The target is serine/threonine-protein kinase B from Legionella, in a sequence that may be one domain of it: MKIILLTSLIIISPLTLAKSYYEPHHIQVFKEKGVCDGCDLSGFDLTTNKNGPIVLKNSNLIRSNFYSPGNRQYSDFSNVMGLRFSMYDGEFSYSNFTNADLRNANLRYNNFTSADFTGANLTGADFYRVNLYHAKISSEQLKSVENICGAILPDGTEKDC
The starting design is a minibinder of 63 residues: QKVSEEEVEKESKKFVKKAIKKGITENLAFFLLKDYLKKKFGLIFVAHELADKFSKKYWKLLS

The two are predicted to dock like this:
């Protein structure tokens, strides 16, 4: 089995390779530098006490969490795999969420002013008490979220609870 | 830097009262109060819960 697996590991799908080579050092690099492009951070607590823009583009954030992220304006979450990602109570004005998979993500209490959700999958996401003023987000995307109670919408109108 | 919920509540009530007088909506007041509590009391991890609780409570009582 071991000999066959070594040969198969080289040829096996990129998803299997990513899971096989998940390294604790991705989390250390992210927490130290705020930058981790194409990283596997699934299932980790990403919470850090540093402020400033972060770059997580192309990363696997499935079931990871980022509680009270602080000031993260101009951050890059483009193309993330964020199924059931939990990130709430952060300042993400002008941040890039383009083409992100955020299905069933917990995104409550975030400030997304002027953020870009173009192409993102928001099906089932929790947008309770989010600020979307001037965000790039379509009516179709807004209809797909599970909860938008208490939100400020892109045009400045508001959703009542 | 120890702060009681009672002191936070008193400041939140005062904040909400000003917001109502200025014509700020409850939704916007929540975001402003959350930021205020983080800055004034250093409540990095709980300000969103307290701001949600107290903006709702005092909007109902004072508006």
């Amino acid at each position: 089995m071991k000999i066959i697996l070594l040969t198969s590991l080289i040829i096996i799908s990129p998803l299997t390779l990513a899971k096989s080579y998940y390294e604790p050092h991705h989390i250390q690099v992210f927490k130290e530098k705020g930058v981790c492009d194409g990283c596997d951070l699934s299932g980790f607590d990403l919470t850090t006490n540093k402020n400033g823009p972060i770059v997580l583009k192309n990363s696997n954030l499935i079931r990871s969490n980022f509680y009270s992220p602080g000031n993260r304006q101009y951050s890059d979450f483009s193309n993330v795999m964020g199924l059931r990602f939990s990130m709430y109570d952060g300042e993400f004005s002008y941040s890039n969420f383009t083409n992100a998979d955020l299905r069933n993500a917990n995104l409550r209490y975030n400030n997304f002013t002027s953020a870009d959700f173009t192409g993102a999958n928001l099906t089932g996401a929790d947008f309770y008490r989010v600020n979307l003023y001037h965000a790039k987000i379509s009516s179709e995307q807004l209809k797909s979220v599970e909860n938008i109670c208490g939100a400020i919408l892109p045009d400045g109108t508001e959703k009542d609870c | 830097q120890k702060v009681s919920e009672e002191e936070v509540e008193k400041e939140s009530k005062k904040f909400v009262k000003k917001a109502i007088k200025k014509g700020i909506t409850e939704n916007l007041a929540f975001f402003l109060l959350k930021d205020y509590l983080k800055k004034k009391f250093g409540l990095i991890f709980v300000a969103h819960e307290l701001a949600d609780k107290f903006s709702k409570k005092y909007w109902k009582l004072l508006s």
No binding was measured here and no structure was solved; every pose, contact and effect described below is a computed prediction.

The first mutant carried H48→R. H48 sits in the binder's third helix, where it packed against the target's Y88, D89 and Y109 and hydrogen-bonded to D89. The mutation is predicted to destabilize the complex, and the starting design stayed the running best. R48 was not placed reliably, so its contacts cannot be read. A positive charge should suit the acidic D89, so charge does not explain the loss; the greater bulk of arginine may.

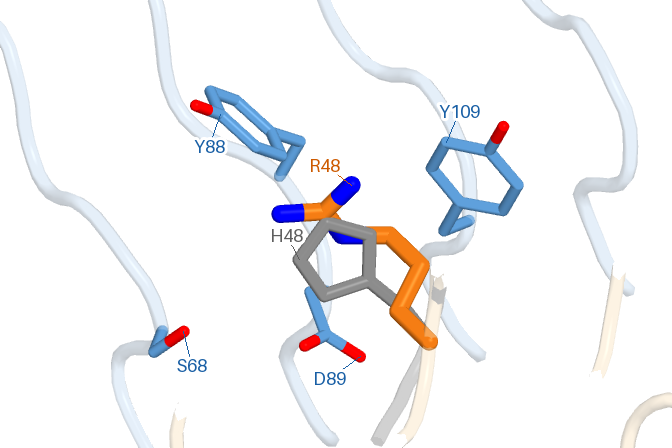
Close-up of H48→R, with the old side chain in gray, the new one in orange and the target's S68, Y88, D89 and Y109 in blue. Each close-up shows one of several predicted models, with close polar atoms joined by dashes; a bond that most other predictions lack is treated as absent in the text.

The next mutant, again built on the starting design, tested H48→T at the same place, against the same histidine contacts with Y88, D89 and Y109. Predicted affinity was essentially unchanged, and the mutation was not carried forward. T48 still hydrogen-bonded to D89 and packed on D89 and Y109, but no longer reached Y88, while the binder's F45 gained contact with the target's Y67. Threonine is smaller than histidine but can also hydrogen-bond, which probably explains why it was tolerated.

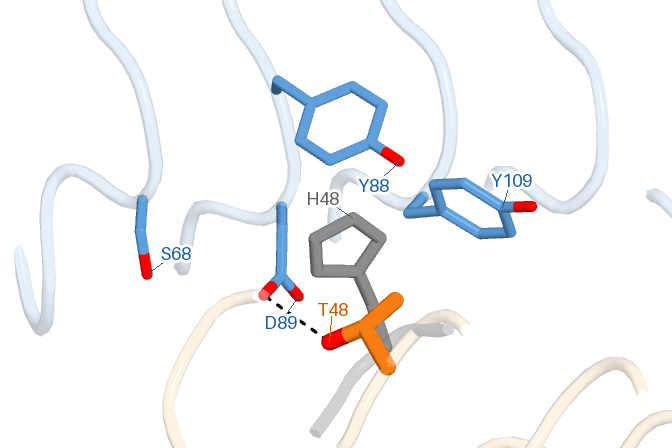
Close-up of H48→T with the target's S68, Y88, D89 and Y109.

K34→R changed a residue of the binder's second helix. K34 formed salt bridges with two acidic target residues, D89 and E91. The mutation is predicted to boost binding, and this mutant became the running best. R34 kept both salt bridges and added a hydrogen bond to the backbone of the target's Y109. Elsewhere, F45 gained contact with T47, and the binder's D52 packed on R129. Arginine keeps the positive charge and has more hydrogen-bonding groups than lysine, a likely source of the gain.

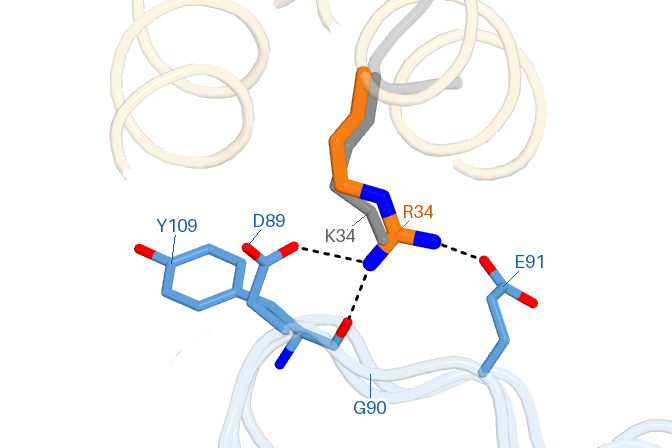
Close-up of K34→R with the target's D89, G90, E91 and Y109.

In the following mutant, F30→R replaced an aromatic residue of the second helix that lay against the target's Y109 and R129. The mutation is predicted to be severely damaging, and the running best stood. The modelled R30 had no dependable position. Arginine gives up the aromatic ring and brings a positive charge towards R129, which carries the same charge; either could account for the loss.

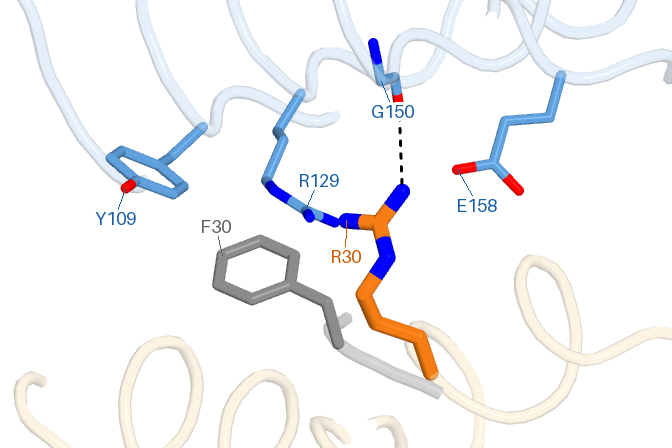
Close-up of F30→R with the target's Y109, R129, G150 and E158.

One helical turn along, F31→H was tested. In the running best, F31 had the broadest packing of any binder residue, touching the target's N110, N111, R129, V130, N131 and I152. Predicted affinity fell. H31 packed only on V130 and N131, though it gained a hydrogen bond to the backbone of R129. N27 also picked up a hydrogen bond to R129, but R34 lost its salt bridge with E91, I44 its backbone hydrogen bond to S68, and F45 its contact with T47. Histidine is aromatic but smaller and more polar than phenylalanine, so one new hydrogen bond probably did not repay the lost packing.

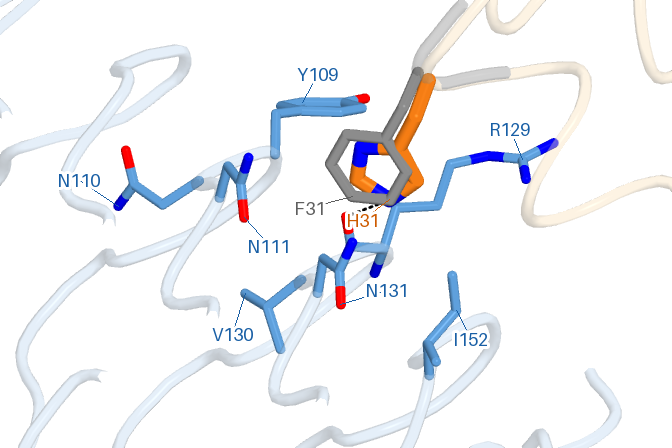
Close-up of F31→H with the target's Y109, N110, N111, R129, V130, N131 and I152.

F30→E returned to the residue resting on Y109 and R129, this time with a negative charge. It is predicted to destabilize the complex strongly, and the running best did not change. No trustworthy placement of E30 emerged. Glutamate's charge is opposite to that of R129, yet this did not rescue the mutant, which suggests that the aromatic ring matters more here than charge.

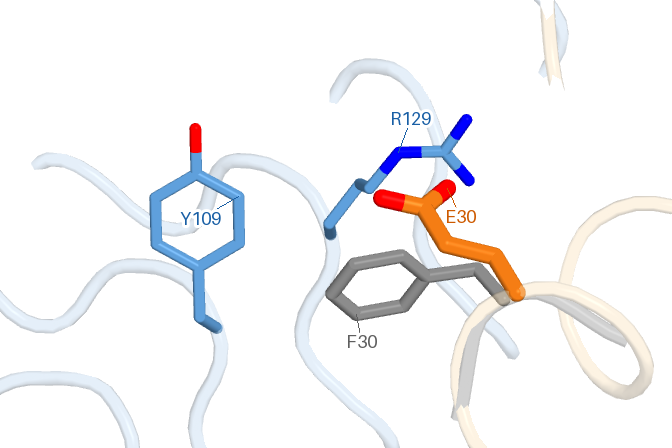
Close-up of F30→E, laid onto the earlier design's pose, with the target's Y109 and R129.

The mutation F30→Y kept an aromatic ring against Y109 and R129 and added a hydroxyl group. It is predicted to diminish binding, and F30 was retained. Y30 packed on the same two target residues as before, so its own contacts do not explain the result. The losses lay elsewhere: I44's backbone hydrogen bond to S68, F45's contact with T47 and H48's contact with Y88. The added polar group may be poorly accommodated, but that remains a guess.

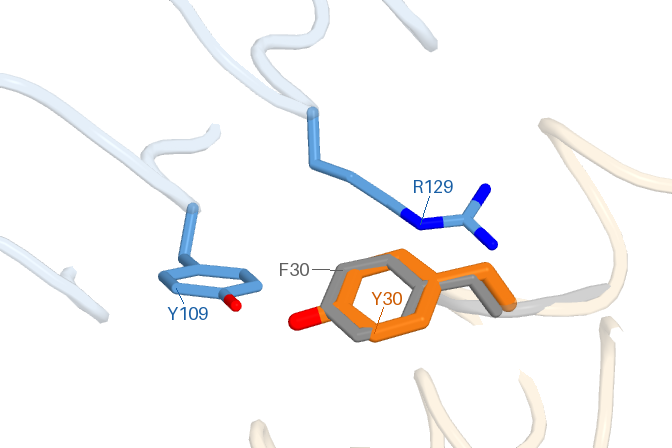
Close-up of F30→Y with the target's Y109 and R129.

F31→Y made the same exchange at the neighbouring phenylalanine, whose ring packed across N110, N111, R129, V130, N131 and I152. The predicted effect was a large loss of affinity, and the mutation was dropped. The model gave no reliable view of Y31. Tyrosine is still aromatic, so the likeliest problem is its hydroxyl group, which adds size and polarity where phenylalanine offered only a plain ring.

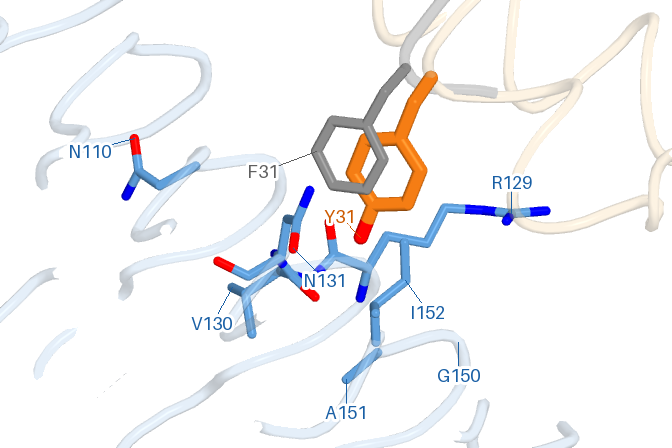
Close-up of F31→Y with the target's N110, R129, V130, N131, G150, A151 and I152.

With F31→L, the side chain facing those same six target residues stayed hydrophobic but lost its ring. This mutant, too, is predicted to be much weaker than the running best, which remained in place. Where L31 would sit is uncertain. Leucine has neither the flat shape nor the aromatic character of phenylalanine, which suggests that hydrophobicity alone is not enough here.

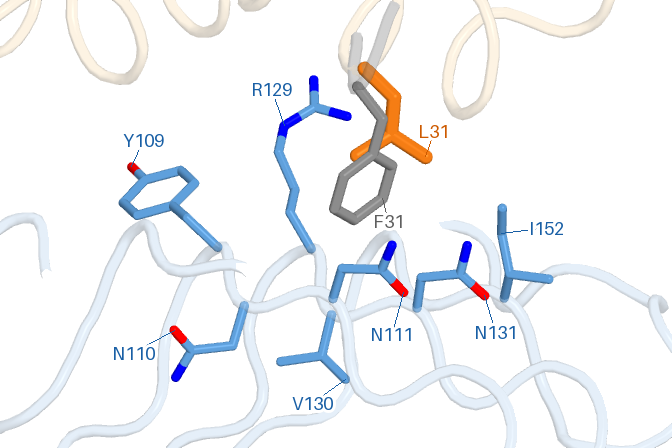
Close-up of F31→L with the target's Y109, N110, N111, R129, V130, N131 and I152.

N27→W lay near the start of the second helix. N27 packed on the target's G150, I152 and E158, hydrogen-bonded to E158, and used its side chain to hydrogen-bond to the backbone of A151. The mutation is predicted to be highly damaging, and it was not kept. W27 could not be positioned with confidence. Tryptophan is far larger than asparagine and lacks its amide group, so it probably could not replace those hydrogen bonds.

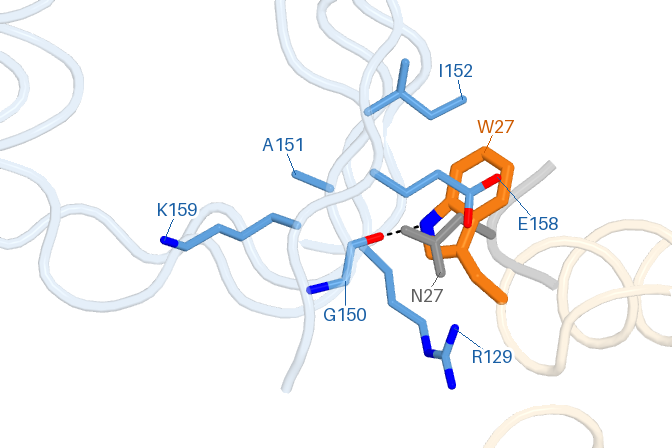
Close-up of N27→W with the target's R129, G150, A151, I152, E158 and K159.

K38→R, farther along the second helix, altered a lysine that formed a salt bridge with the target's D89. Binding is predicted to weaken, so K38 stayed. R38 preserved the salt bridge, and the local contacts therefore do not account for the decline. Three contacts disappeared elsewhere: I44's backbone hydrogen bond to S68, F45's packing on T47 and D52's packing on R129. Lysine and arginine share a charge but differ in size, which may matter here.

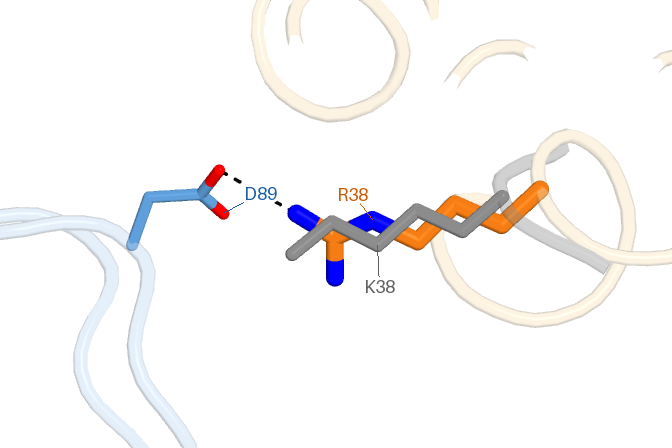
Close-up of K38→R with the target's D89.

In the third helix, D52→W removed an acidic residue. D52 hydrogen-bonded to the target's Y109 and Y128, formed a salt bridge with R129 and packed on all three. The mutant is predicted to bind far less well, and the running best was unchanged. No firm contacts could be assigned to W52. Tryptophan has no negative charge to pair with R129, a probable reason for the drop.

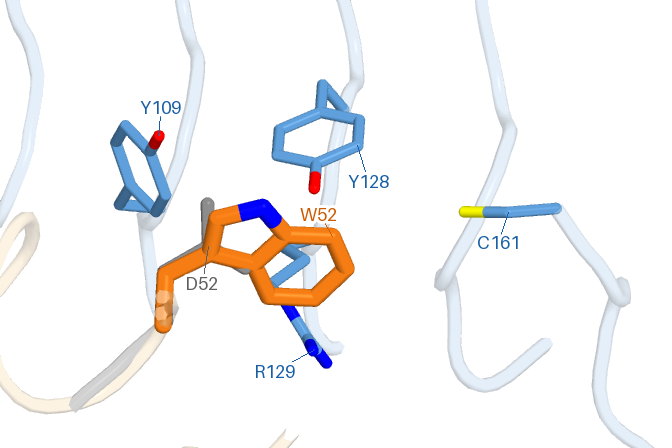
Close-up of D52→W, laid onto the earlier design's pose, with the target's Y109, Y128, R129 and C161.

R34→W changed the arginine already carried in the running best, with its salt bridges to D89 and E91 and its hydrogen bond to the backbone of Y109. The mutation is predicted to destabilize the complex by a wide margin, and R34 was kept. W34 had no well-defined place in the model. Losing the positive charge beside two acidic residues is the simplest explanation.

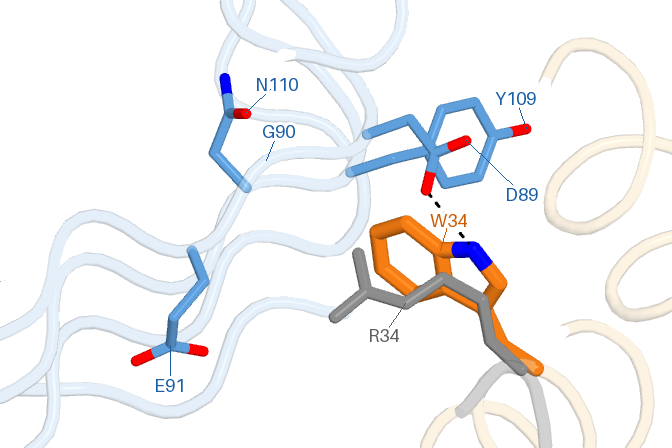
Close-up of R34→W with the target's D89, G90, E91, Y109 and N110.

H48→E put an acidic side chain where histidine packed on Y88, D89 and Y109 and hydrogen-bonded to D89. Predicted affinity fell steeply, and H48 remained. The model did not settle on a credible arrangement for E48. Glutamate and D89 are both negatively charged, so repulsion is a plausible cause.

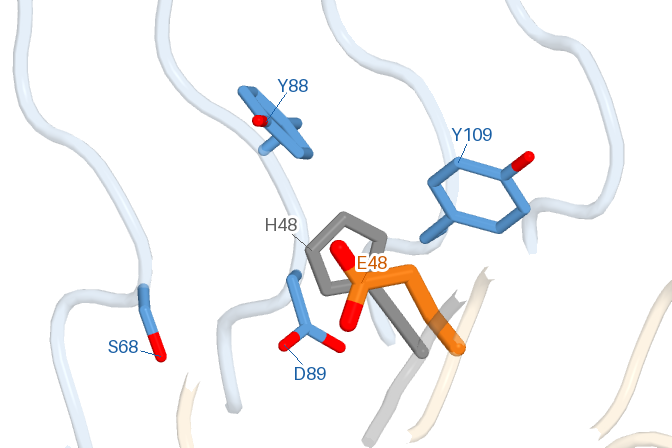
Close-up of H48→E with the target's S68, Y88, D89 and Y109.

At the same position, H48→L offered a hydrophobic side chain in place of the histidine and its hydrogen bond to D89. This is predicted to be strongly damaging, and the running best held. The contacts of L48 are unknown. Unlike histidine or threonine, leucine cannot hydrogen-bond to D89 through its side chain, which may explain the loss.

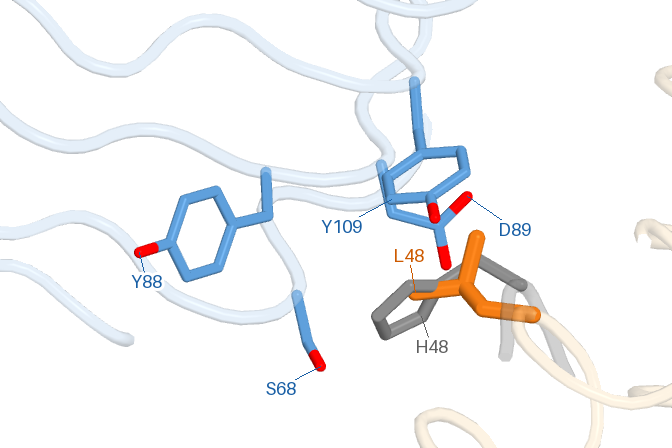
Close-up of H48→L with the target's S68, Y88, D89 and Y109.

E49→L concerned the next residue of the third helix, which made no lasting contact with the target. The mutation is predicted to be advantageous, and this mutant, already carrying R34, became the running best. L49 made only a marginal contact with Y109, and N27 gained a hydrogen bond to the backbone of K159. Exchanging a charged side chain for a hydrophobic one near a tyrosine may help, but such slender contacts explain little of the gain.

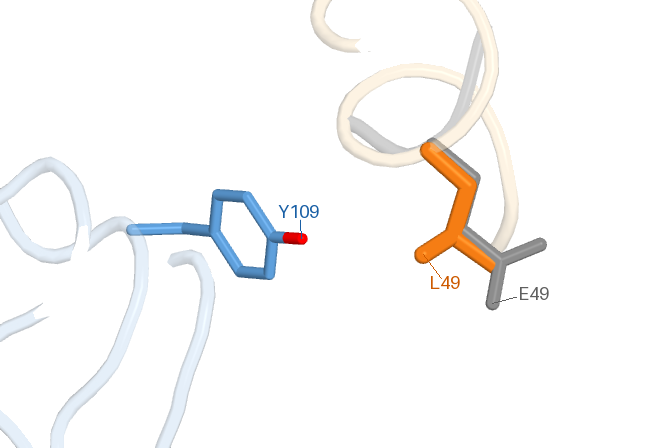
Close-up of E49→L with the target's Y109.

E26→K reversed a charge in the second helix, where E26 formed a salt bridge with the target's R129. The mutation is predicted to stabilize the complex, and it joined R34 and L49 in the running best. The salt bridge was gone, as was S55's hydrogen bond to R129. In exchange, the backbone of K26 hydrogen-bonded to E158. N27 exchanged its side-chain hydrogen bond to E158 for one from its backbone and gained another to the backbone of G150, while L28 packed on I152. Lysine's positive charge may also suit the acidic E158, though no salt bridge between them was seen.

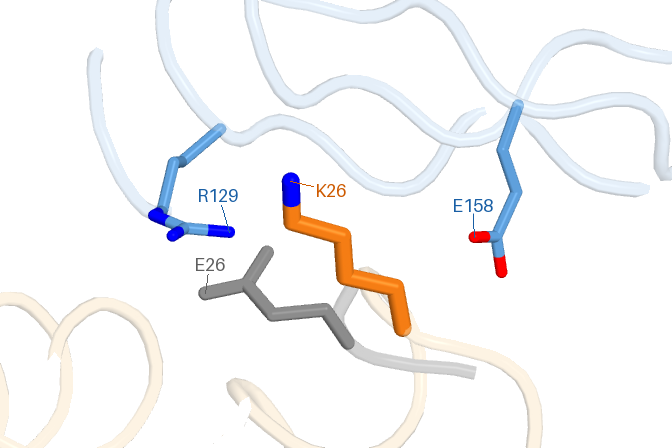
Close-up of E26→K with the target's R129 and E158.

N27→F came next, on that background. N27 now hydrogen-bonded through its side chain to the backbone of G150, A151 and K159, packed on G150 and E158, and hydrogen-bonded to E158 through its own backbone. Binding is predicted to suffer greatly, and the running best stood. F27 found no convincing place at the interface. Phenylalanine has no side-chain group to replace asparagine's hydrogen bonds, the probable reason for the loss.

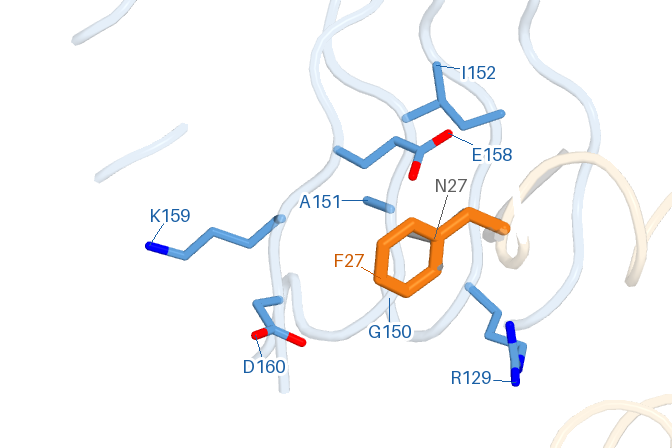
Close-up of N27→F with the target's R129, G150, A151, I152, E158, K159 and D160.

The overall best design therefore carries K34→R, E49→L and E26→K, and is predicted to bind far better than the starting design: QKVSEEEVEKESKKFVKKAIKKGITKNLAFFLLRDYLKKKFGLIFVAHLLADKFSKKYWKLLS

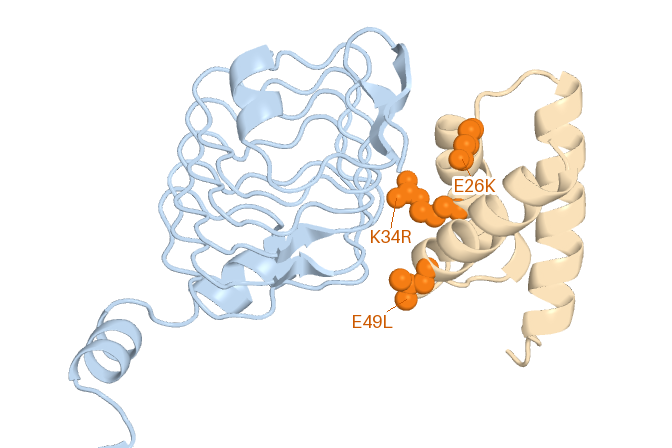
The whole final complex, with the target in pale blue, the binder in pale orange and the side chains that differ from the start as orange spheres.

The predictions favor a binder that meets this target with two aromatic rings, well-placed charges and one compact amide. Positions 30 and 31 should stay phenylalanine: every replacement tried was predicted to be worse, including tyrosine at both. Position 34 needs a positive charge facing D89 and E91, with arginine favored over lysine. At position 38, which also pairs with D89, lysine was favored, so the two basic residues are not interchangeable. Position 27 calls for a small side chain that can hydrogen-bond to the target's backbone; large aromatic residues should be avoided. Position 48 favors a modest side chain able to hydrogen-bond to D89, with histidine and threonine about equal, while arginine, glutamate and leucine were all disfavored. Position 52 appears to need its acid near R129, though only tryptophan was tested there. Leucine at 49 and lysine at 26 were each favored, for reasons the contacts only partly reveal; the latter shows that a salt bridge can be given up at a predicted gain. One question is open: the binder's D35 lies close to the target's E91, which has the same charge, and no change there was tested.